A phenylalanine on one of the target's helices stands at the centre of this binding site, with an arginine nearby and a hydrophobic patch extending over the adjoining strands and loops. The target is a polymerase beta nucleotidyltransferase domain-containing protein, and the binder is a nanobody. Every structure and every change in binding described here is computed, and none has been checked by experiment.

Target sequence: MLKGKSKIEEKITIATDYLKSLGCKEIILFGSLAIGDADEFSDIDLAVSGISPRTYFKTVTEISSKVGCKVDLITMDYISENFREKIRKEGRTLYAK

Starting nanobody: QVQLQESGGGLVQAGGSLRLSCAASGNILSGIPVGWYRQAPGKEREFVAGIFGGELTYADSVKGRFTISRDNAKNTVYLQMNSLKPEDTAVYYCAAFDFPRGFSYWGQGTQVTVSS

Folding the sequences together gives this model.
């Protein structure tokens, strides 16, 4: 990660560290940021695995405040294998245990 | 285009009960995660109760007093609130999470005010 180049990349790091602290096993950046088609106003789209339903419900509303921008969070544990493969193929893996 | 509408809020005395409803304009609430959240003035929105698959989940502050349920035929999720306390005063929001499409849907909220 290039320091000082993008505030959005710093926020992605904050989000990743927060999600790791919750015990997530896999964190993937997807959407416009993952394909390089983003600007400074883009939402951060993250997909995670290894998160319990209770933790997901709490995290989905807390993460944007923790990061300081809008974060859209989904869990890969409950989506189709085809959609999971699309996210992994087109996204950028930020963390995998 | 899906819209969520909360109803059932109002003014109630401490110890009383209210039942909130979250109705969707489509058959979106069947089988997807739905949660109730609340936001008191000057505070961040907090999780209250949720249905995720067959699992019911509650915040510690409401466990034993609130019950979440779903009526798939009416495409409606309910929050039964018993033994209400002044600290339950908040705007209550329902949210539905459509993971395959990457969307969340939020209602506009319904005010619950609990007086002592």
């Amino acid at each position: 990660m290039l320091k000082g180049k993008s505030k959005i990349e710093e926020k992605i790091t904050i989000a990743t560290d927060y999600l790791k602290s919750l015990g997530c096993k896999e964190i993937i950046l997807f959407g416009s940021l993952a394909i390089g088609d983003a600007d400074e106003f883009s939402d951060i789209d993250l997909a995670v695995s290894g998160i319990s339903p209770r933790t997901y419900f709490k995290t989905v509303t807390e993460i944007s405040s923790k990061v300081g921008c809008k974060v859209d969070l989904i869990t890969m544990d409950y989506i189709s294998e085809n959609f999971r493969e699309k996210i992994r193929k087109e996204g950028r893996t930020l963390y995998a245990k | 285009q899906v819209q969520l509408q909360e109803s059932g809020g109002g003014l109630v005395q401490a110890g009383g009960s209210l039942r909130l409803s979250c109705a969707a304009s489509g058959n979106i609430l069947s089988g997807i995660p739905v949660g109730w959240y609340r936001q008191a003035p000057g505070k961040e929105r907090e999780f209250v109760a949720g249905i995720f698959g067959g699992e019911l989940t509650y915040a510690d502050s409401v466990k034993g007093r609130f019950t979440i349920s779903r009526d798939n035929a009416k495409n409606t999720v309910y929050l039964q609130m018993n033994s209400l306390k002044p600290e339950d005063t908040a705007v209550y929001y329902c949210a539905a999470f459509d993971f395959p499409r990457g969307f969340s849907y939020w209602g506009q909220g319904t005010q619950v005010t609990v007086s002592s």

Numbering runs sequentially along each chain, without an antibody scheme. At the start, binder P33, Y37, F47, F52 and F97 surround that phenylalanine, target F57. Binder D60 forms a salt bridge with target R54, and binder F99 reaches the strand residues I74 and T75. Substitutions are always in the binder, and each mutant is compared with the parent sequence, meaning the best design so far.

Q: Would G50L+E55W+P100M outcompete the parent sequence for the target?

A: No, it is predicted to lose by a wide margin. In the parent, binder G50, E55 and P100 only graze target F57, P53 and F83, respectively. The mutant has no reliable pose. All three side chains grow, so crowding is plausible, but no single substitution can be blamed.

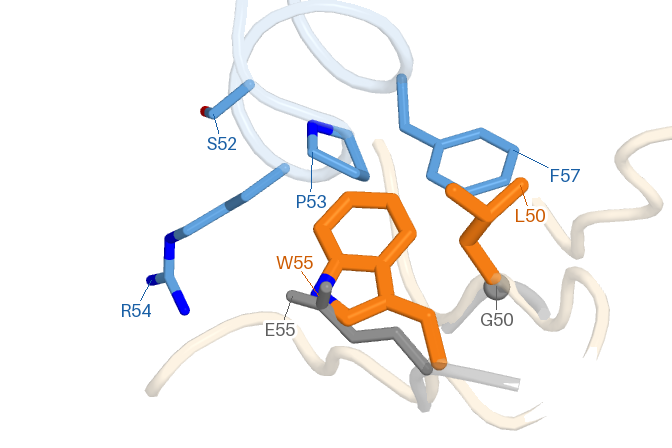
E55W and G50L overlaid on the parent's pose near target P53, R54 and F57, with old side chains gray, new ones orange and target residues blue. The close-ups each come from a single predicted structure, whose polar contacts are dashed; a bond that most other predictions lack is treated as absent in the text.

Q: Does P100I lose affinity for the target?

A: No, predicted affinity is preserved. Isoleucine at this CDR3 position brushes target F83 as lightly as proline does, so it buries little extra surface. Elsewhere, binder K63 comes near the similarly charged target R54. With no gain, the parent is kept.

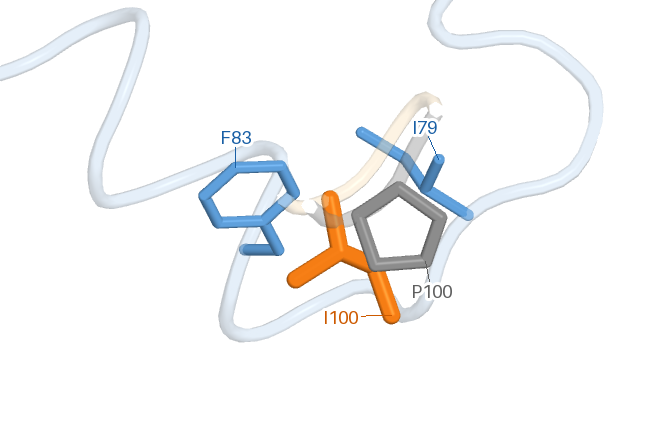
P100I beside target I79 and F83.

Q: Is F97S likely to gain or lose affinity?

A: Likely neither; the modelled affinity holds. Binder F97 in CDR3 rests against target F57 and V60, whereas serine only skims Y56 and I74. The pose shifts: binder P33 picks up target Y56, and binder F99 exchanges target Y56 and T75 for F83 and I87, while binder Y58 loses its backbone hydrogen bond to R54. The new packing may offset the losses. The parent stays.

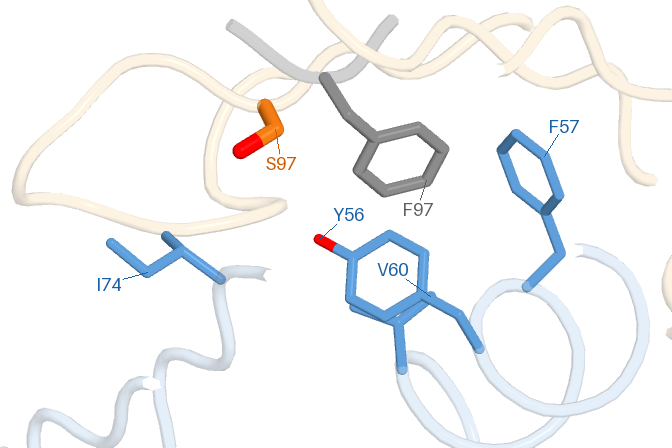
F97S among target Y56, F57, V60 and I74.

Q: Would G50R+T57S+F97Q bind better or worse than the parent sequence?

A: Much worse, by prediction. Binder T57 in CDR2 normally leans on target R54, and binder G50 and F97 both face target F57. No dependable pose emerges. A long, charged arginine seems ill suited beside that aromatic ring, though its effect cannot be separated from the others.

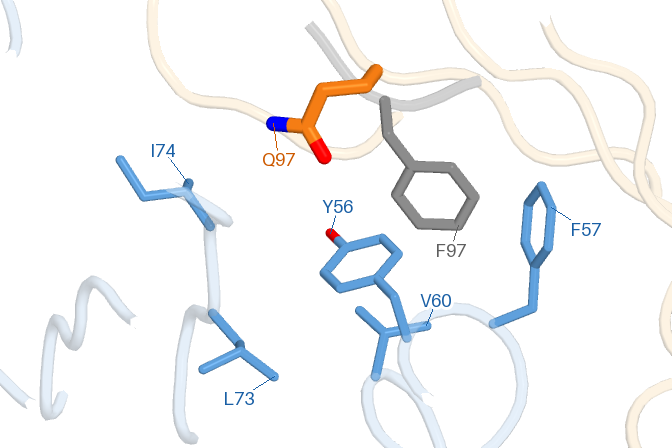
F97Q overlaid on the parent's pose near target Y56, F57 and V60.

Q: Would G35W outcompete the parent sequence?

A: No, it is expected to lose. Binder G35 in CDR1 lies just within reach of target F57, and with tryptophan there the complex cannot be modelled with confidence. As this is the only substitution, glycine probably leaves space that a large ring would obstruct.

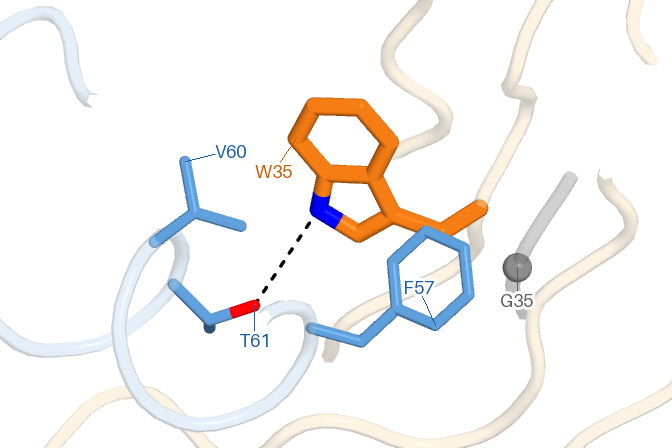
G35W beside target F57, V60 and T61.

Q: Does G35S+F99Y+P100L lose affinity?

A: Yes, the predicted loss is large. Binder F99 in CDR3 covers target Y56, I74, T75 and Y78, while binder G35 and P100 sit lightly against F57 and F83. The mutant finds no convincing pose. A hydroxyl on the mostly hydrophobic patch could be costly, as could a side chain at binder position 35.

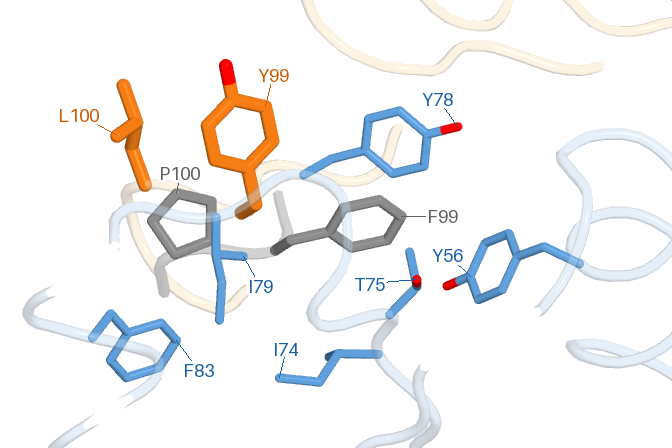
F99Y and P100L overlaid on the parent's pose near target Y56, I74, Y78 and F83.

Q: Is P33A+G50P+F97L likely to gain or lose affinity?

A: It is likely to lose a great deal, according to the prediction. All three original residues border target F57, with binder P33 and F97 pressed against it. The mutant's placement is uncertain. Removing one proline and adding another may disturb the backbone that cradles the ring.

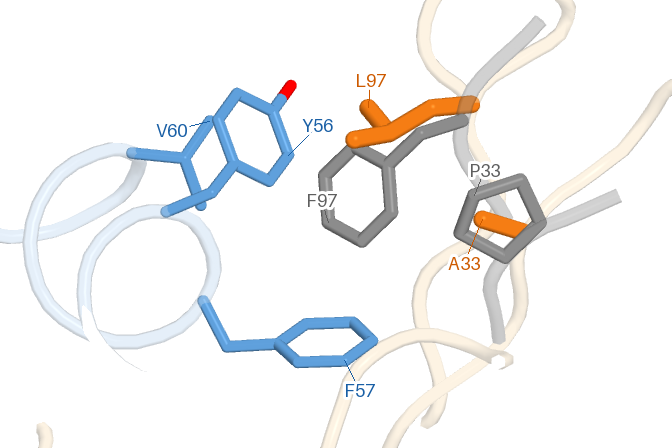
F97L and P33A overlaid on the parent's pose near target Y56, F57 and V60.

Q: Would P33F+E55Q+F97K bind better or worse than the parent sequence?

A: Far worse is the prediction. The mutant puts a bulky ring and a positive charge where binder P33 and F97 meet target F57, and neutralizes binder E55 near target P53. It yields no trustworthy pose. Either bulk or buried charge could upset this nonpolar contact.

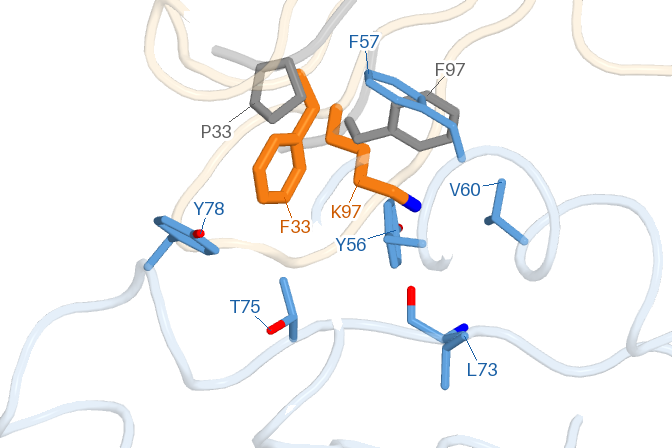
F97K and P33F overlaid on the parent's pose near target Y56, F57 and V60.

Q: Would G50D+F97N+F99N outcompete the parent sequence?

A: No, it is computed to fall far behind. Polar amides replace the CDR3 rings that cover target F57, V60 and the patch around I74, and an acid arrives beside F57. No pose is well supported. These groups would have to shed water against a surface offering few hydrogen-bond partners, which may explain the loss.

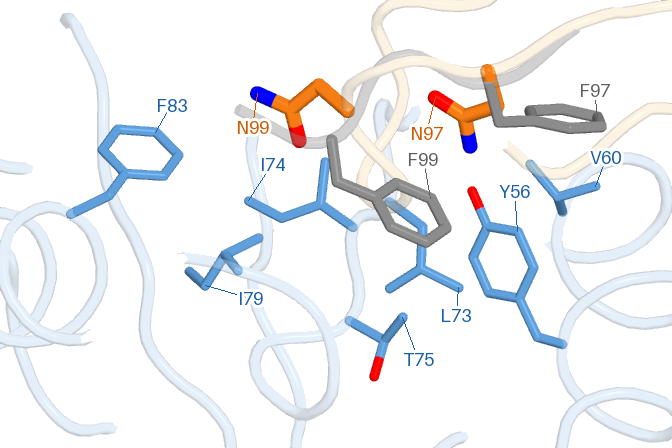
F99N and F97N overlaid on the parent's pose near target Y56, V60, I74 and T75.

Q: Does G50F lose affinity?

A: Yes, predicted affinity drops sharply. Binder G50 in CDR2 has only slight contact with target F57, and phenylalanine in its place leaves no credible pose. This lone substitution suggests that the glycine provides clearance for the target's ring, which would also fit the earlier results with leucine, arginine, proline and aspartate.

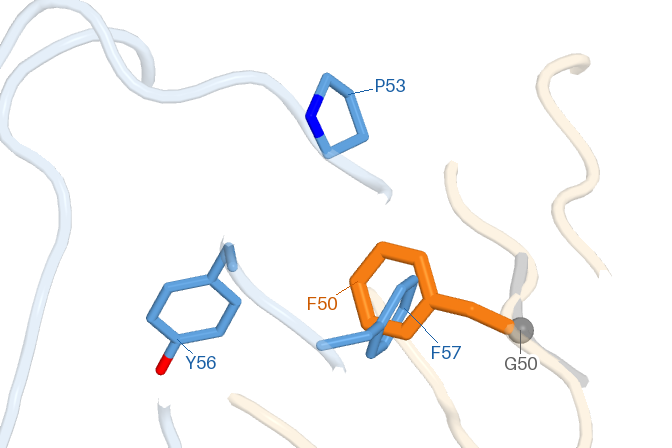
G50F overlaid on the parent's pose near target P53, Y56 and F57.

Q: Is P33S+I51V+F99G likely to gain or lose affinity?

A: The prediction says it is likely to lose. Binder S33 and V51 meet target F57 much as their predecessors do, but G99 merely grazes I74, I79 and F83. Binder F47 lets go of target K58, binder Y58 loses its hydrogen bond to R54, and binder K63 approaches that same positive residue. Lost hydrophobic cover at position 99 is a plausible contributor.

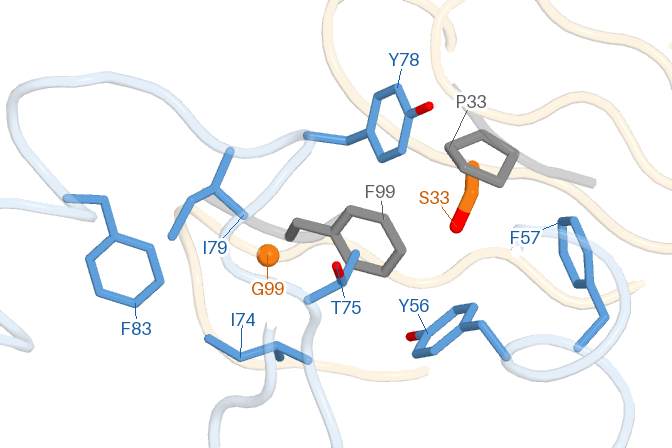
F99G and P33S near target Y56, F57, I74 and Y78.

Q: Would F52I bind better or worse than the parent sequence?

A: Much better, by prediction. Binder F52 in CDR2 contacts target P53, Y56, F57, T75 and Y78, and isoleucine keeps all but T75. Binder T57 now packs against target P53 and binder P100 against F83, while binder F99 trades T75 for L73. The compact, branched side chain seems to let neighbouring loops settle closer. F52I becomes the parent sequence.

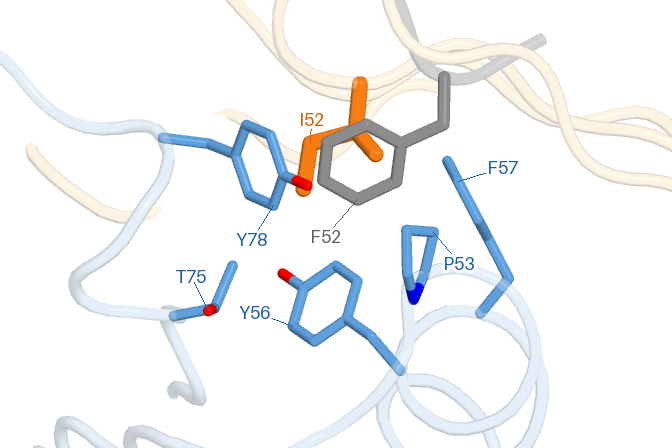
F52I among target P53, Y56, F57, T75 and Y78.

Q: Would P33I+G50F+F99L outcompete the parent sequence?

A: No, it is predicted to lose heavily. In this parent, binder P33 meets target Y56 and F57, and binder F99 lies on V60, D72, L73 and I74. The mutant cannot be placed reliably. G50F alone has the same effect on the starting design, so little can be inferred about its companions.

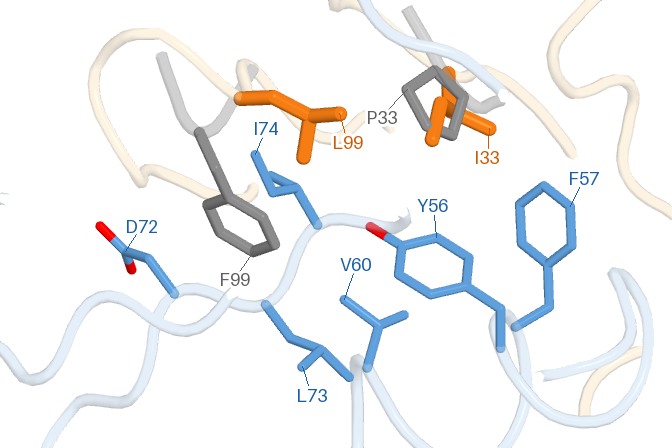
F99L and P33I overlaid on the parent's pose near target Y56, F57, L73 and I74.

Q: Does V34L+G53P+F97Y lose affinity?

A: Yes, much of the predicted affinity is lost. Binder L34 still grazes target F57, but the new proline gives up glycine's light contact with target Y78. Binder Y97 leaves target F57, V60 and T61 for Y56 and I74, hydrogen bonding to the backbone of T75. Binder E55 and F103 gain packing, while P33 loses target F57 and I52 loses Y56. The new contacts apparently do not repay the rearrangement around F57.

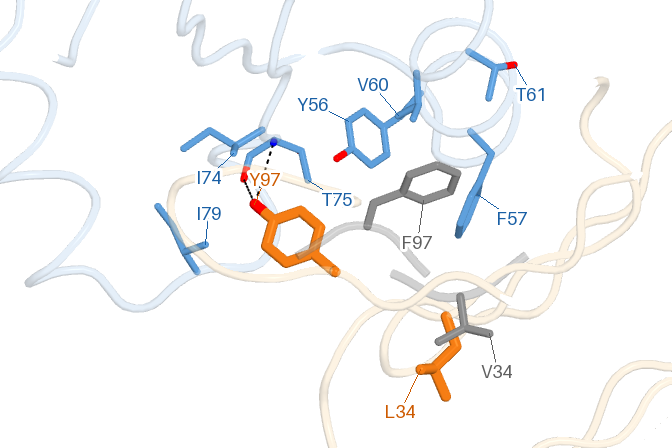
F97Y and V34L near target Y56, F57, I74 and T75.

Q: Is G35V+I52F+P100S likely to gain or lose affinity?

A: A large loss is predicted. The mutant restores the less favorable ring at binder position 52, replaces the proline resting on target F83, and adds bulk beside target F57. Its pose is unresolved. Valine joins tryptophan and serine as replacements for binder G35 found in weaker designs, although only tryptophan is tested alone.

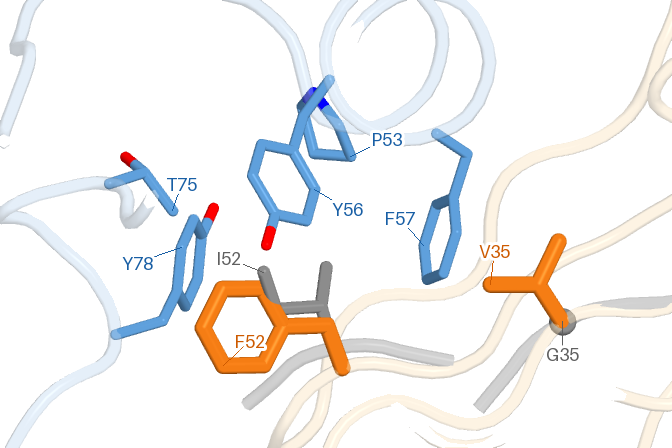
I52F and G35V overlaid on the parent's pose near target P53, Y56, F57 and Y78.

Q: Would I28S+L29I+T57A bind better or worse than the parent sequence?

A: Better, in the model. Binder positions 28 and 29 in CDR1 make no lasting target contact before or after. Alanine at binder position 57 keeps threonine's packing on target P53 and R54 but no longer reaches F57. The contacts do not explain the gain. All three substitutions are carried forward.

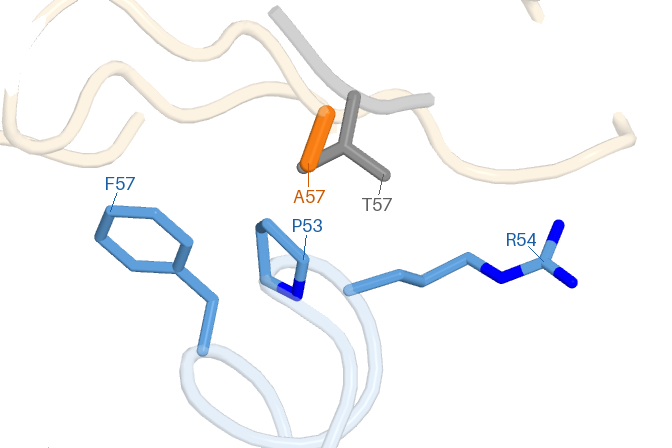
T57A beside target P53, R54 and F57.

Q: Would I32F+F99L+G102V outcompete the parent sequence?

A: Yes, it is predicted to come out ahead. Binder G102 in CDR3 only skims target K70 and D72, whereas valine packs against F30, D72 and I74. Leucine at binder position 99 lies on target I74 and I79, where phenylalanine meets V60 and L73. Binder position 32 stays off the target. Broader hydrophobic cover around I74 may outweigh the packing lost elsewhere on target Y56 and T61. The three together enter the parent sequence.

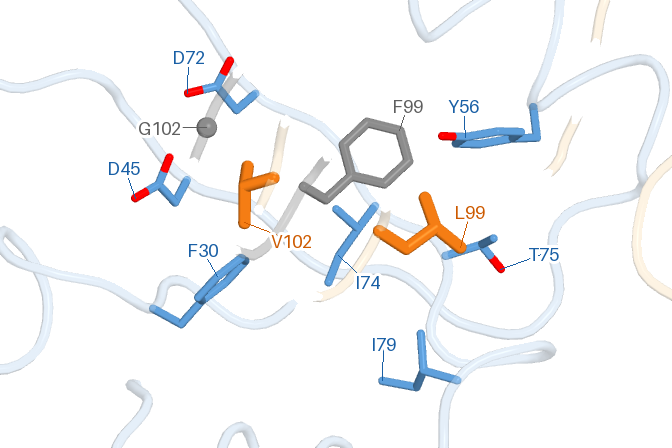
F99L and G102V near target F30, D72, I74 and I79.

Q: Does I52L+L99F+V102G lose affinity?

A: Yes, predicted affinity falls. Binder L52 adds target Y56 and T75 to isoleucine's contacts, recreating those of the original phenylalanine. Binder F99 trades target I79 for Y56, and G102 has a backbone hydrogen bond to target K70 in place of valine's packing. The result is consistent with branched side chains helping in CDR3, but I52L could share the blame. The parent is retained.

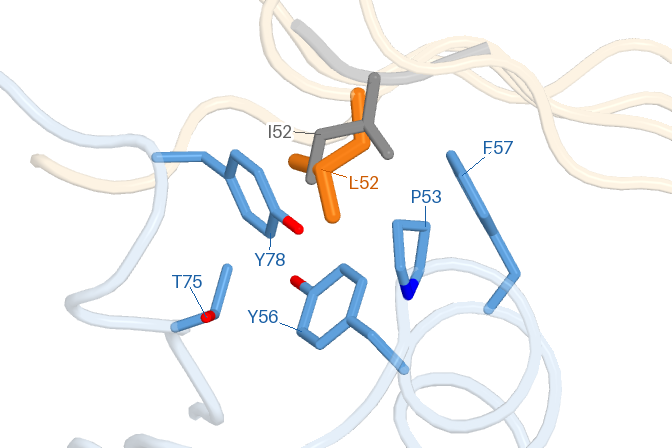
I52L among target P53, Y56, F57, T75 and Y78.

Q: Is G50I+G53L+V102K likely to gain or lose affinity?

A: It is expected to lose substantially. Bulky side chains replace the CDR2 glycines next to target F57 and Y78, and lysine replaces the valine on F30, D72 and I74. No believable pose remains, even though lysine might in principle pair with D72. Crowding at binder position 50 is again a suspect.

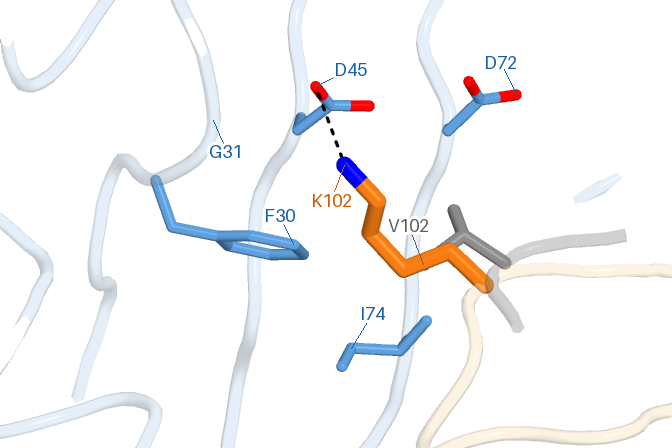
V102K near target F30, D45, D72 and I74.

The best design overall carries I28S+L29I+I32F+F52I+T57A+F99L+G102V. It is predicted to bind far better than the starting nanobody, and its interface is modelled with confidence.

Final sequence: QVQLQESGGGLVQAGGSLRLSCAASGNSISGFPVGWYRQAPGKEREFVAGIIGGELAYADSVKGRFTISRDNAKNTVYLQMNSLKPEDTAVYYCAAFDLPRVFSYWGQGTQVTVSS

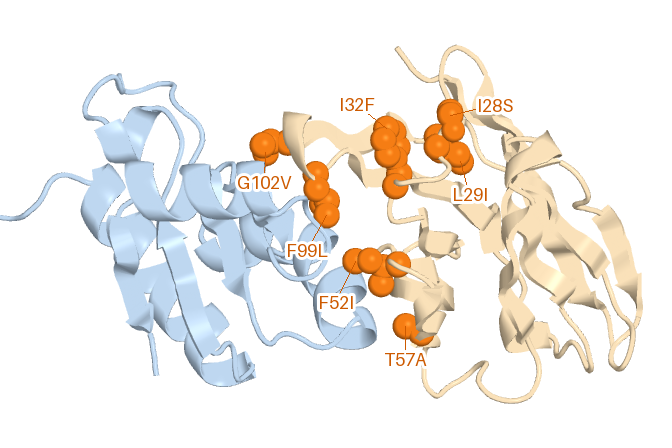
The final complex, with the target pale blue, the binder pale orange and side chains that differ from the start as orange spheres.

The predictions favor a snug, largely nonpolar enclosure for target F57, formed by binder P33, Y37, F47, I52 and F97, with Y37 also hydrogen bonding to its backbone. Isoleucine in place of phenylalanine at binder position 52 is the clearest single gain, while position 97 tolerates serine in the starting design. Along the same helix, binder D60 pairs with target R54, binder A57 fits against P53 and R54, and binder W106 covers T61. These framework contacts persist but are never tested by substitution.

On the neighbouring patch, the predictions favor medium-sized hydrophobic side chains: binder L99 on target I74 and I79, and V102 on F30, D72 and I74, although the two are only tested as part of a group. Binder P100 rests on target F83.

Above all, the predictions argue against filling the space at binder G35 and G50, since every mutant that replaces either glycine fares worse. With less certainty, they also discourage replacing binder G53, stripping or adding polarity to the side chain at position 99, and putting charge against the target's hydrophobic surfaces.